Q: What surface of the target, a bacterial chorismate mutase, does this minibinder cover?

A: A largely helical face, with hydrophobic patches flanked by charged side chains. Every structure and outcome here is a model's prediction, plausible but untested by experiment.

Q: The target sequence is MTDDIKAKLGEYRDSIDNIDAALIYMLSERFKITEKVGLFKKEYDLPPADPSREQKQIERLRELAKSAKLDPDFSEKFINFVIEEVIRNHKKIRKG

The starting binder is MSIRERFIEKAKSFRRRKDEIIDEAEENGESGEELVEKLEELDDEVQEELIAFIAEGAKELAEEDEQ

Backbone model:
């Protein structure tokens, strides 16, 4: 186990910034969660996300970015990009 | 454990919690609305971890590179 894990981690350091690799792993799990949400919304005929909830998400993330000394405008753009991909996937699920 | 390894373990934990939420909803006969709400709350936690990781990860990588 340890030798195999070390080889994989070393490969990531040689090919991809360690920060980027970890972010991709978490984004992958996030998209799996939102895919399940889309499937269940289709199965149960539930409405799409509430716009007021989306606005509260953005406001909360802007506050977190400020406390982490990250530009809130950049953080909002990043999160909106991810949200748009989630919505695109949900529309695909509904039509498929 | 490095902050990278902790973050990856958190990602795996979110996967397990997603599966548990779905299994429990089936076992308990929860409505689809209740199930979706719990999954969306879990997704909110993932978003918070993404932001927190950006603030912490650069420090951990700088310390690792000194080795």
């Amino acid at each position: 186990m340890t030798d195999d894990i070390k080889a994989k981690l070393g490969e990531y350091r040689d090919s991809i910034d360690n920060i980027d690799a970890a972010l991709i792993y978490m984004l992958s799990e996030r998209f799996k969660i939102t895919e399940k949400v889309g499937l269940f919304k289709k199965e149960y005929d539930l409405p799409p996300a509430d716009p007021s909830r989306e606005q509260k998400q953005i406001e909360r993330l802007r506050e977190l970015a400020k406390s982490a000394k990250l530009d809130p405008d950049f953080s909002e753009k990043f999160i909106n990009f991810v949200i748009e991909e989630v919505i695109r996937n949900h529309k695909k699920i509904r039509k498929g | 454990m490095s902050i990278r390894e902790r973050f990856i373990e958190k990602a795996k934990s979110f996967r397990r919690r997603k599966d548990e939420i779905i299994d429990e909803a089936e076992e308990n006969g929860e409505s689809g609305e209740e199930l979706v709400e719990k999954l969306e709350e879990l997704d909110d936690e993932v978003q918070e971890e993404l932001i927190a990781f950006i603030a912490e990860g650069a420090k951990e990588l700088a310390e690792e590179d000194e080795q």

How do they meet?

A: The binder's first helix lies along the target from N18 to F40. Its second follows that stretch and also reaches target R53, R60, L61 and L70. Each trial is compared with the baseline, the best design so far.

Q: True or false: the binder with L39E, E41W and G57Y is predicted to bind less tightly than the baseline.

A: True, far less tightly, and no reliable pose emerges. Binder L39 packs against target V37 and F40, where a charge probably fits badly. The other two mutations add bulk near target R53 and I19, so the blame cannot be assigned.

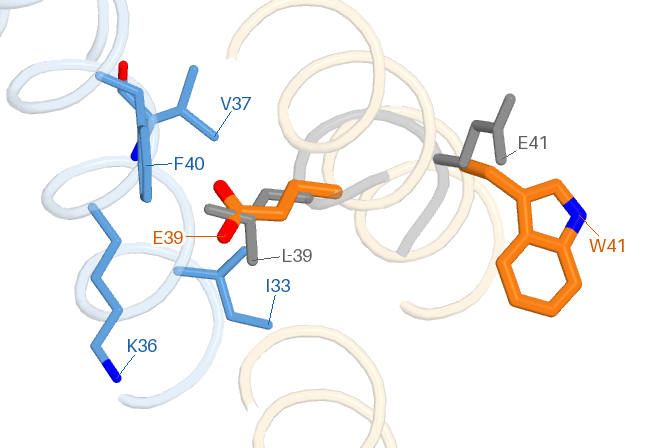
L39E and E41W near target I33, V37 and F40, with old side chains gray, new ones orange and target residues blue. In every panel, a dashed line is a polar contact in that particular model; the description keeps to bonds found in a majority of the models.

Q: Would A11T be a predicted gain or loss for binding?

A: A loss. Alanine rests on target M26, whereas threonine only grazes target E29, and binder F14 loses M26 too. The branched, polar side chain may suit this close fit poorly.

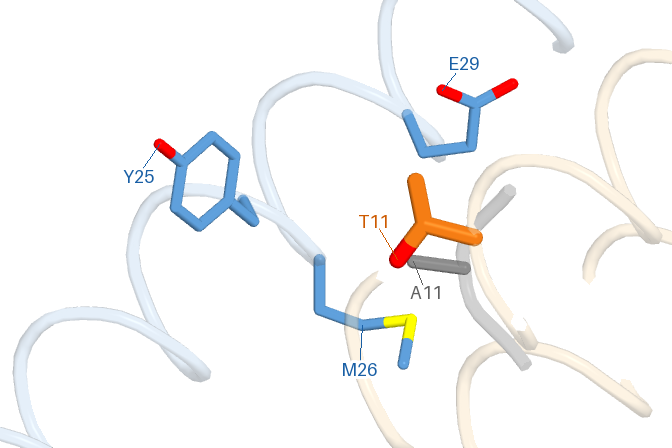
A11T beside target Y25, M26 and E29.

Q: What do R4M, E48S and D65G do to complex formation?

A: They are predicted to leave it about unaffected. Methionine keeps arginine's contact with target N18 and adds I19, serine gives up a salt bridge to target R60, and glycine sits at the fringe. The effects may be small or may cancel.

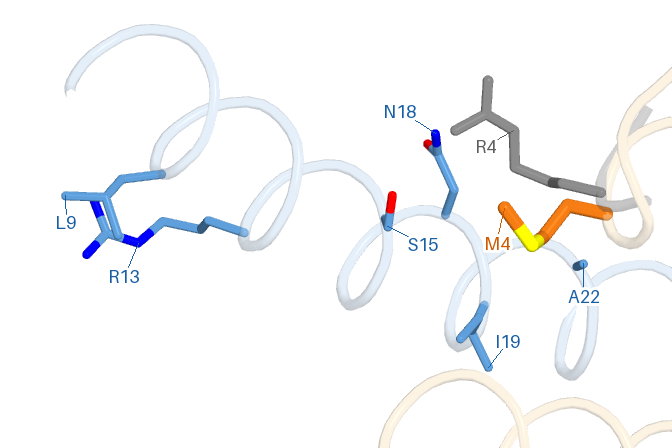
R4M near target N18, I19 and A22.

Q: Is the variant with K18A, E40L, V46F and E48A a stronger binder in the model?

A: No, weaker. Phenylalanine reaches further, to target E29 and I33, but binder residue 18 loses I33, and the salt bridges to target K41 and R60 disappear. The extra packing may not repay those losses.

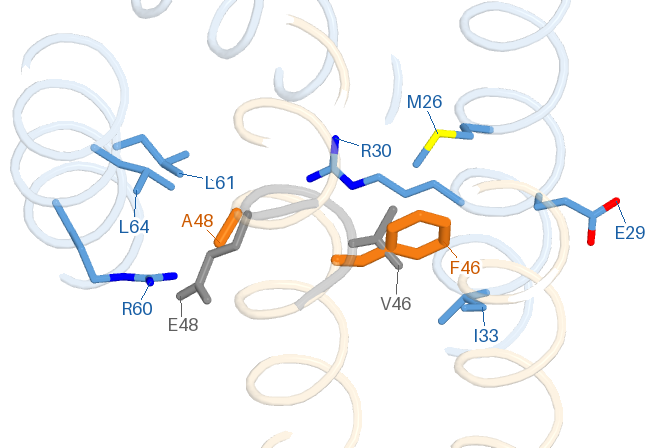
V46F and E48A with target M26, R30, I33 and R60.

Q: Are G32A, L35I and E40D expected to increase affinity?

A: No, a large decrease is expected, with no dependable pose. In the baseline, binder G32 skims target Y44 and L46, L35 rests on target F40, and E40 pairs with target K41. Added bulk, altered branching or a shorter acid could each disturb this end.

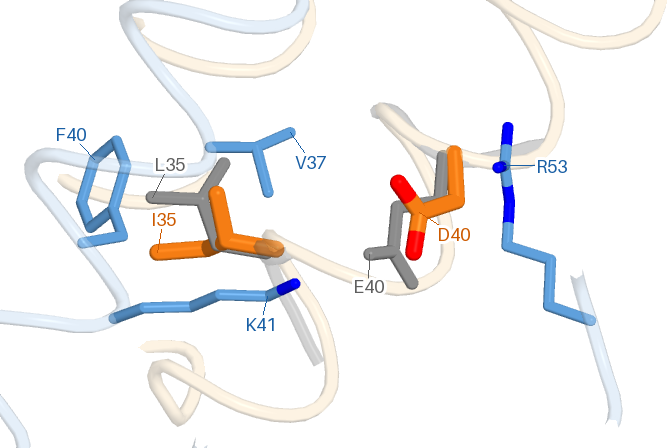
E40D and L35I near target V37, F40 and K41.

Q: True or false: the A58Q variant is predicted to bind less tightly than the baseline.

A: False, it is predicted to bind far more tightly, and A58Q joins the baseline. Alanine has no steady contact, while glutamine brushes the target loop at K69 and L70. Binder D44 also gains packing on target Q57. These modest changes do not explain so large a gain.

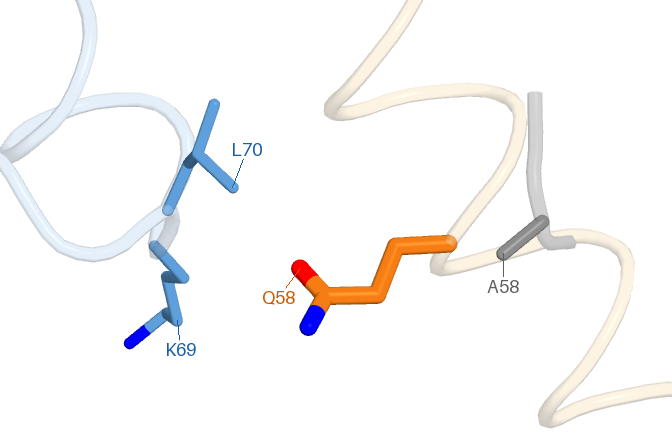
A58Q near target K69 and L70, with the old binder laid onto the new pose.

Q: Would K18R be a gain or a loss for predicted binding?

A: A large loss. Both side chains lie against target I33, so the local contacts offer no explanation. Farther away, binder D44 loses a backbone hydrogen bond with target Q57, and binder Q47 loses target I79.

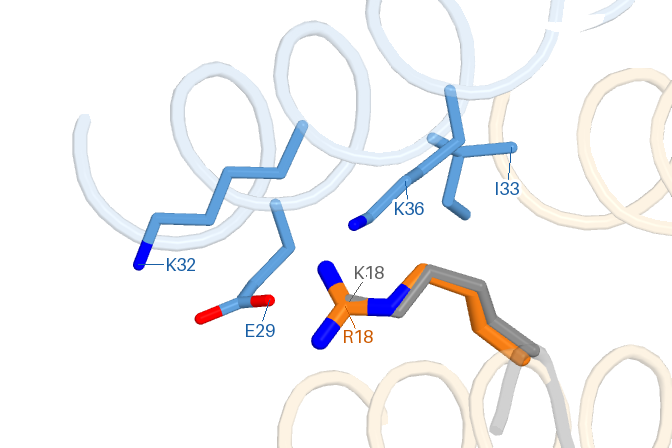
K18R beside target K32, I33 and K36.

Q: What is the forecast for complex formation with E64Q?

A: Essentially no change is predicted. Glutamate only skims target Y12 and S15, while glutamine hydrogen bonds to S15. Such a peripheral bond may be worth little more than the bonds to water it replaces.

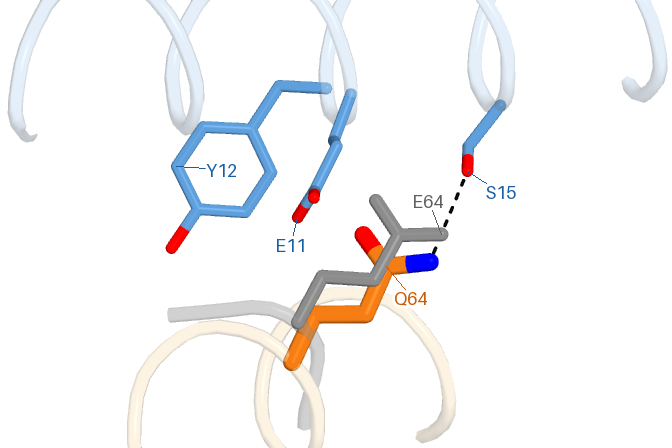
E64Q near target E11, Y12 and S15.

Q: Do M1S, K18R, D43I and Q47D make a stronger predicted binder?

A: Yes, stronger, and all four are carried forward. Isoleucine 43 gives up a salt bridge to target R30 but packs against R30, I33 and T34. Aspartate 47 takes over that bridge while keeping glutamine's contacts with target L61 and I79. This division of labour plausibly helps, though no mutation is isolated. Residue 1 stays clear of the target, and R18 still touches target I33, so its earlier penalty is either outweighed or dependent on context.

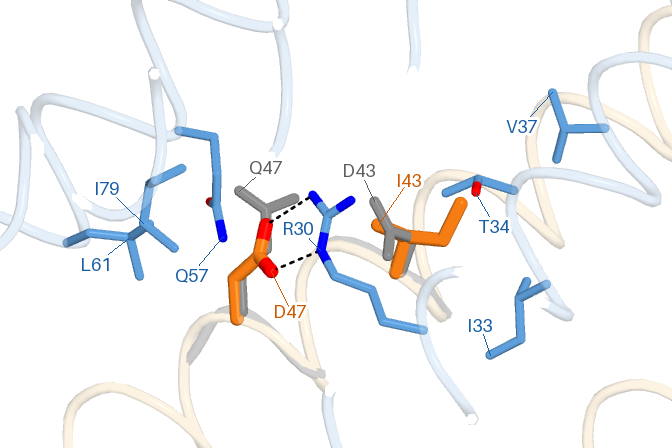
Q47D and D43I around target R30, I33, T34 and L61.

Q: Is I54L expected to raise affinity?

A: No, little change is expected. Leucine keeps target L23 and F78 but loses L70 and F74, while binder Q58 gains a hydrogen bond to the backbone of target K69. This hydrophobic patch seems to accept either shape.

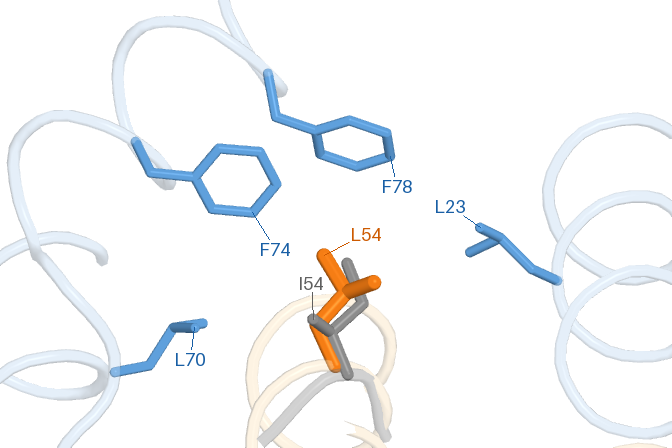
I54L among target L23, L70, F74 and F78.

Q: True or false: L35M, D47S and A55F together loosen binding in the model.

A: True, greatly. Methionine stays on target F40, but serine reduces the R30 salt bridge to a hydrogen bond and loses target I79. Phenylalanine contacts target A68 instead of L70, and binder I54 loses target L23 and F78. The lost charge pair and a ring crowding its neighbour are both plausible causes.

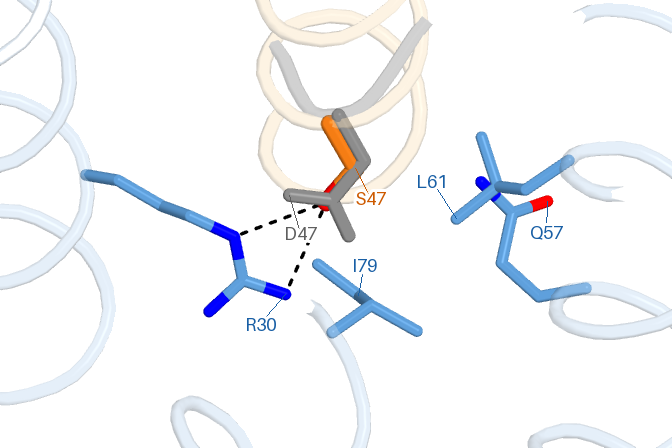
D47S with target R30, L61 and I79.

Q: Would E41D, F53L and E64Q be a predicted gain or loss?

A: A gain, and all three enter the baseline. Binder residue 41, previously without a steady contact, now forms a salt bridge with target R53. Leucine keeps target A22 and L23 but releases I19, which binder L61 picks up. Glutamine again hydrogen bonds to target S15. Since E64Q was neutral alone, the other two are likelier contributors, but they cannot be separated.

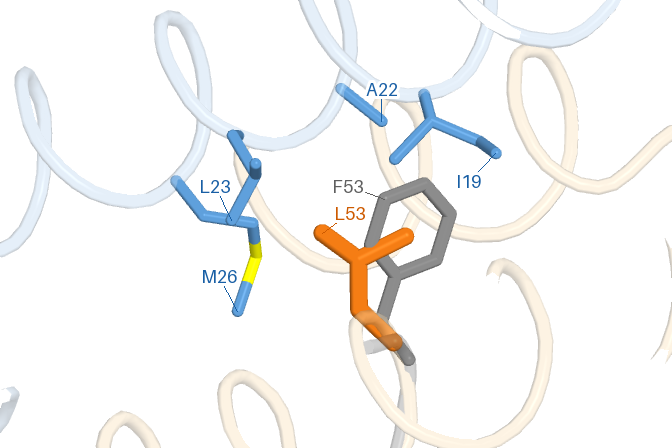
F53L beside target I19, A22, L23 and M26.

Q: How should I43Q, L50F and G57D affect complex formation?

A: It is predicted to be strongly disfavoured. Glutamine loses the packing on target R30, and aspartate puts a charge against hydrophobic target I19. Phenylalanine trades target L27 for L23, while binder I54 loses L23 and F78, suggesting that the ring displaces it. Any of the three could contribute.

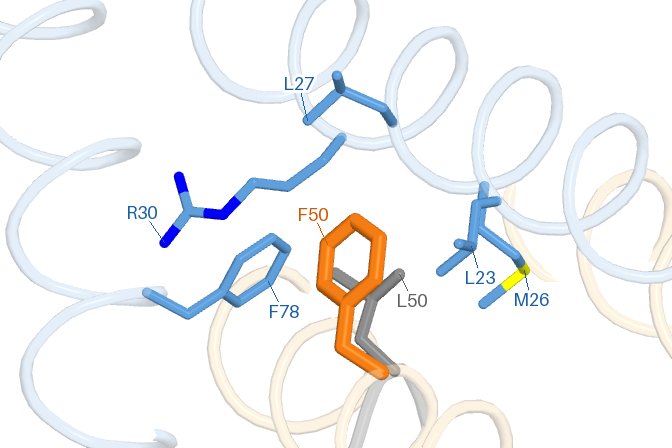
L50F among target L23, M26, L27 and F78.

Q: Is the variant with R4F, R15Y and I51V a stronger binder by prediction?

A: No, weaker. Phenylalanine adds target A22, but tyrosine forfeits the salt bridge to target E29, even as it removes a like charge near target K32. The shorter valine no longer reaches target S75. The lost bridge and thinner packing may outweigh the gains.

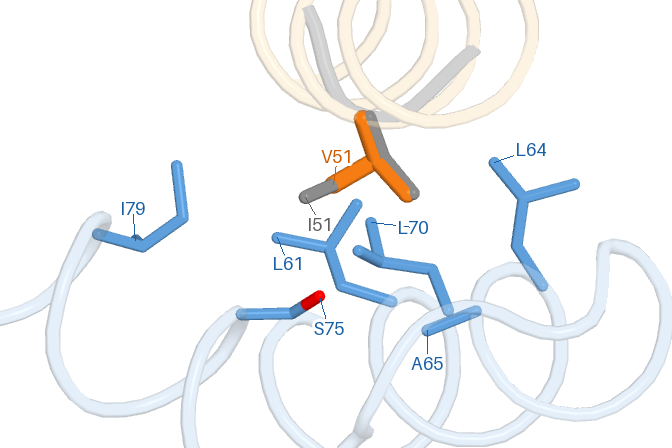
I51V near target L61, L64, A65 and S75.

Q: Are F7G, L50Y and I54L expected to increase affinity?

A: No, a decrease is expected. Binder F7 only grazes the target, though glycine could destabilise its helix. Tyrosine loses target M26 and L27 while gaining L23, and leucine 54 loses target F74 and F78. I54L was tolerated alone, so suspicion falls on the other two or on the combination.

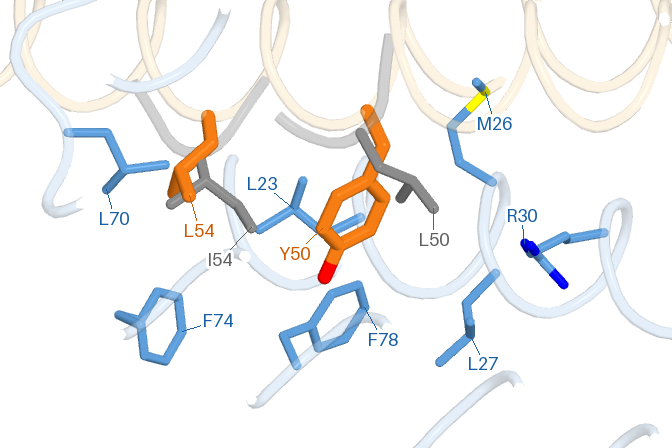
L50Y and I54L with target L23, M26, L27 and F78.

Q: True or false: the E48Y variant is predicted to bind less tightly than the baseline.

A: False, predicted binding is roughly equal. Glutamate lies against target L61 and L64, and tyrosine against R60 and L64. The position seems to exchange one contact for another at little cost, and the baseline keeps glutamate.

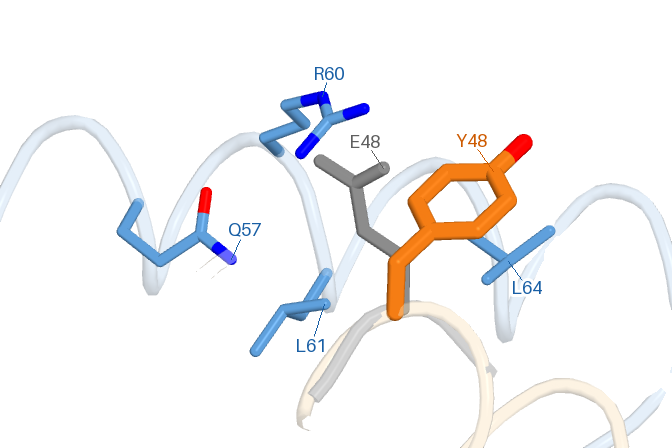
E48Y near target Q57, R60, L61 and L64.

Q: Which design is best overall?

A: The one carrying M1S, K18R, E41D, D43I, Q47D, F53L, A58Q and E64Q. It has a confidently modelled interface and is predicted to bind far better than the start.

Its sequence is SSIRERFIEKAKSFRRRRDEIIDEAEENGESGEELVEKLEDLIDEVDEELIALIAEGQKELAEQDEQ

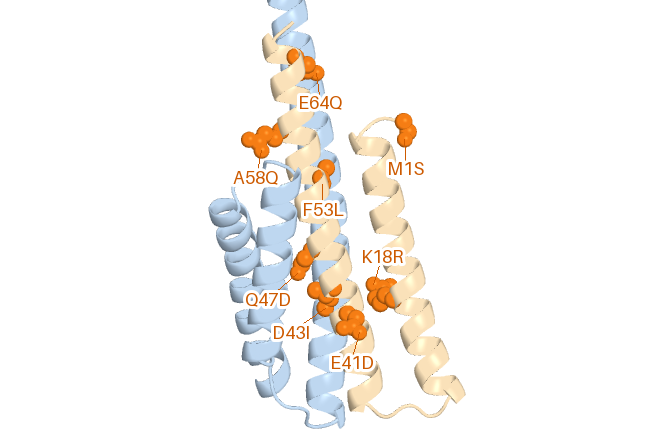
The final complex, with the target pale blue, the binder pale orange and side chains that differ from the start as orange spheres.

Q: What does this target want from a binder?

A: The predictions favor aliphatic side chains along the binder's second helix: L35, L39 and I43 over the target stretch from I33 to F40, and L50, I51, L53 and I54 against the patch containing target L23, M26, L61 and F78. They also favor a small residue at binder position 11, against target M26, and glutamine at 58, for reasons that remain unclear.

Around that packing, the favored design pairs charges: binder D47 with target R30, E40 with K41, D41 and D44 with R53, and R15 with E29. Binder positions 48 and 64 appear more forgiving.

The predictions argue against rings at binder positions 50 and 55, charge at 39, bulk or charge at 57, and removing the acid at 47 or the arginine at 15. Those warnings all come from combined mutations, so each is tentative.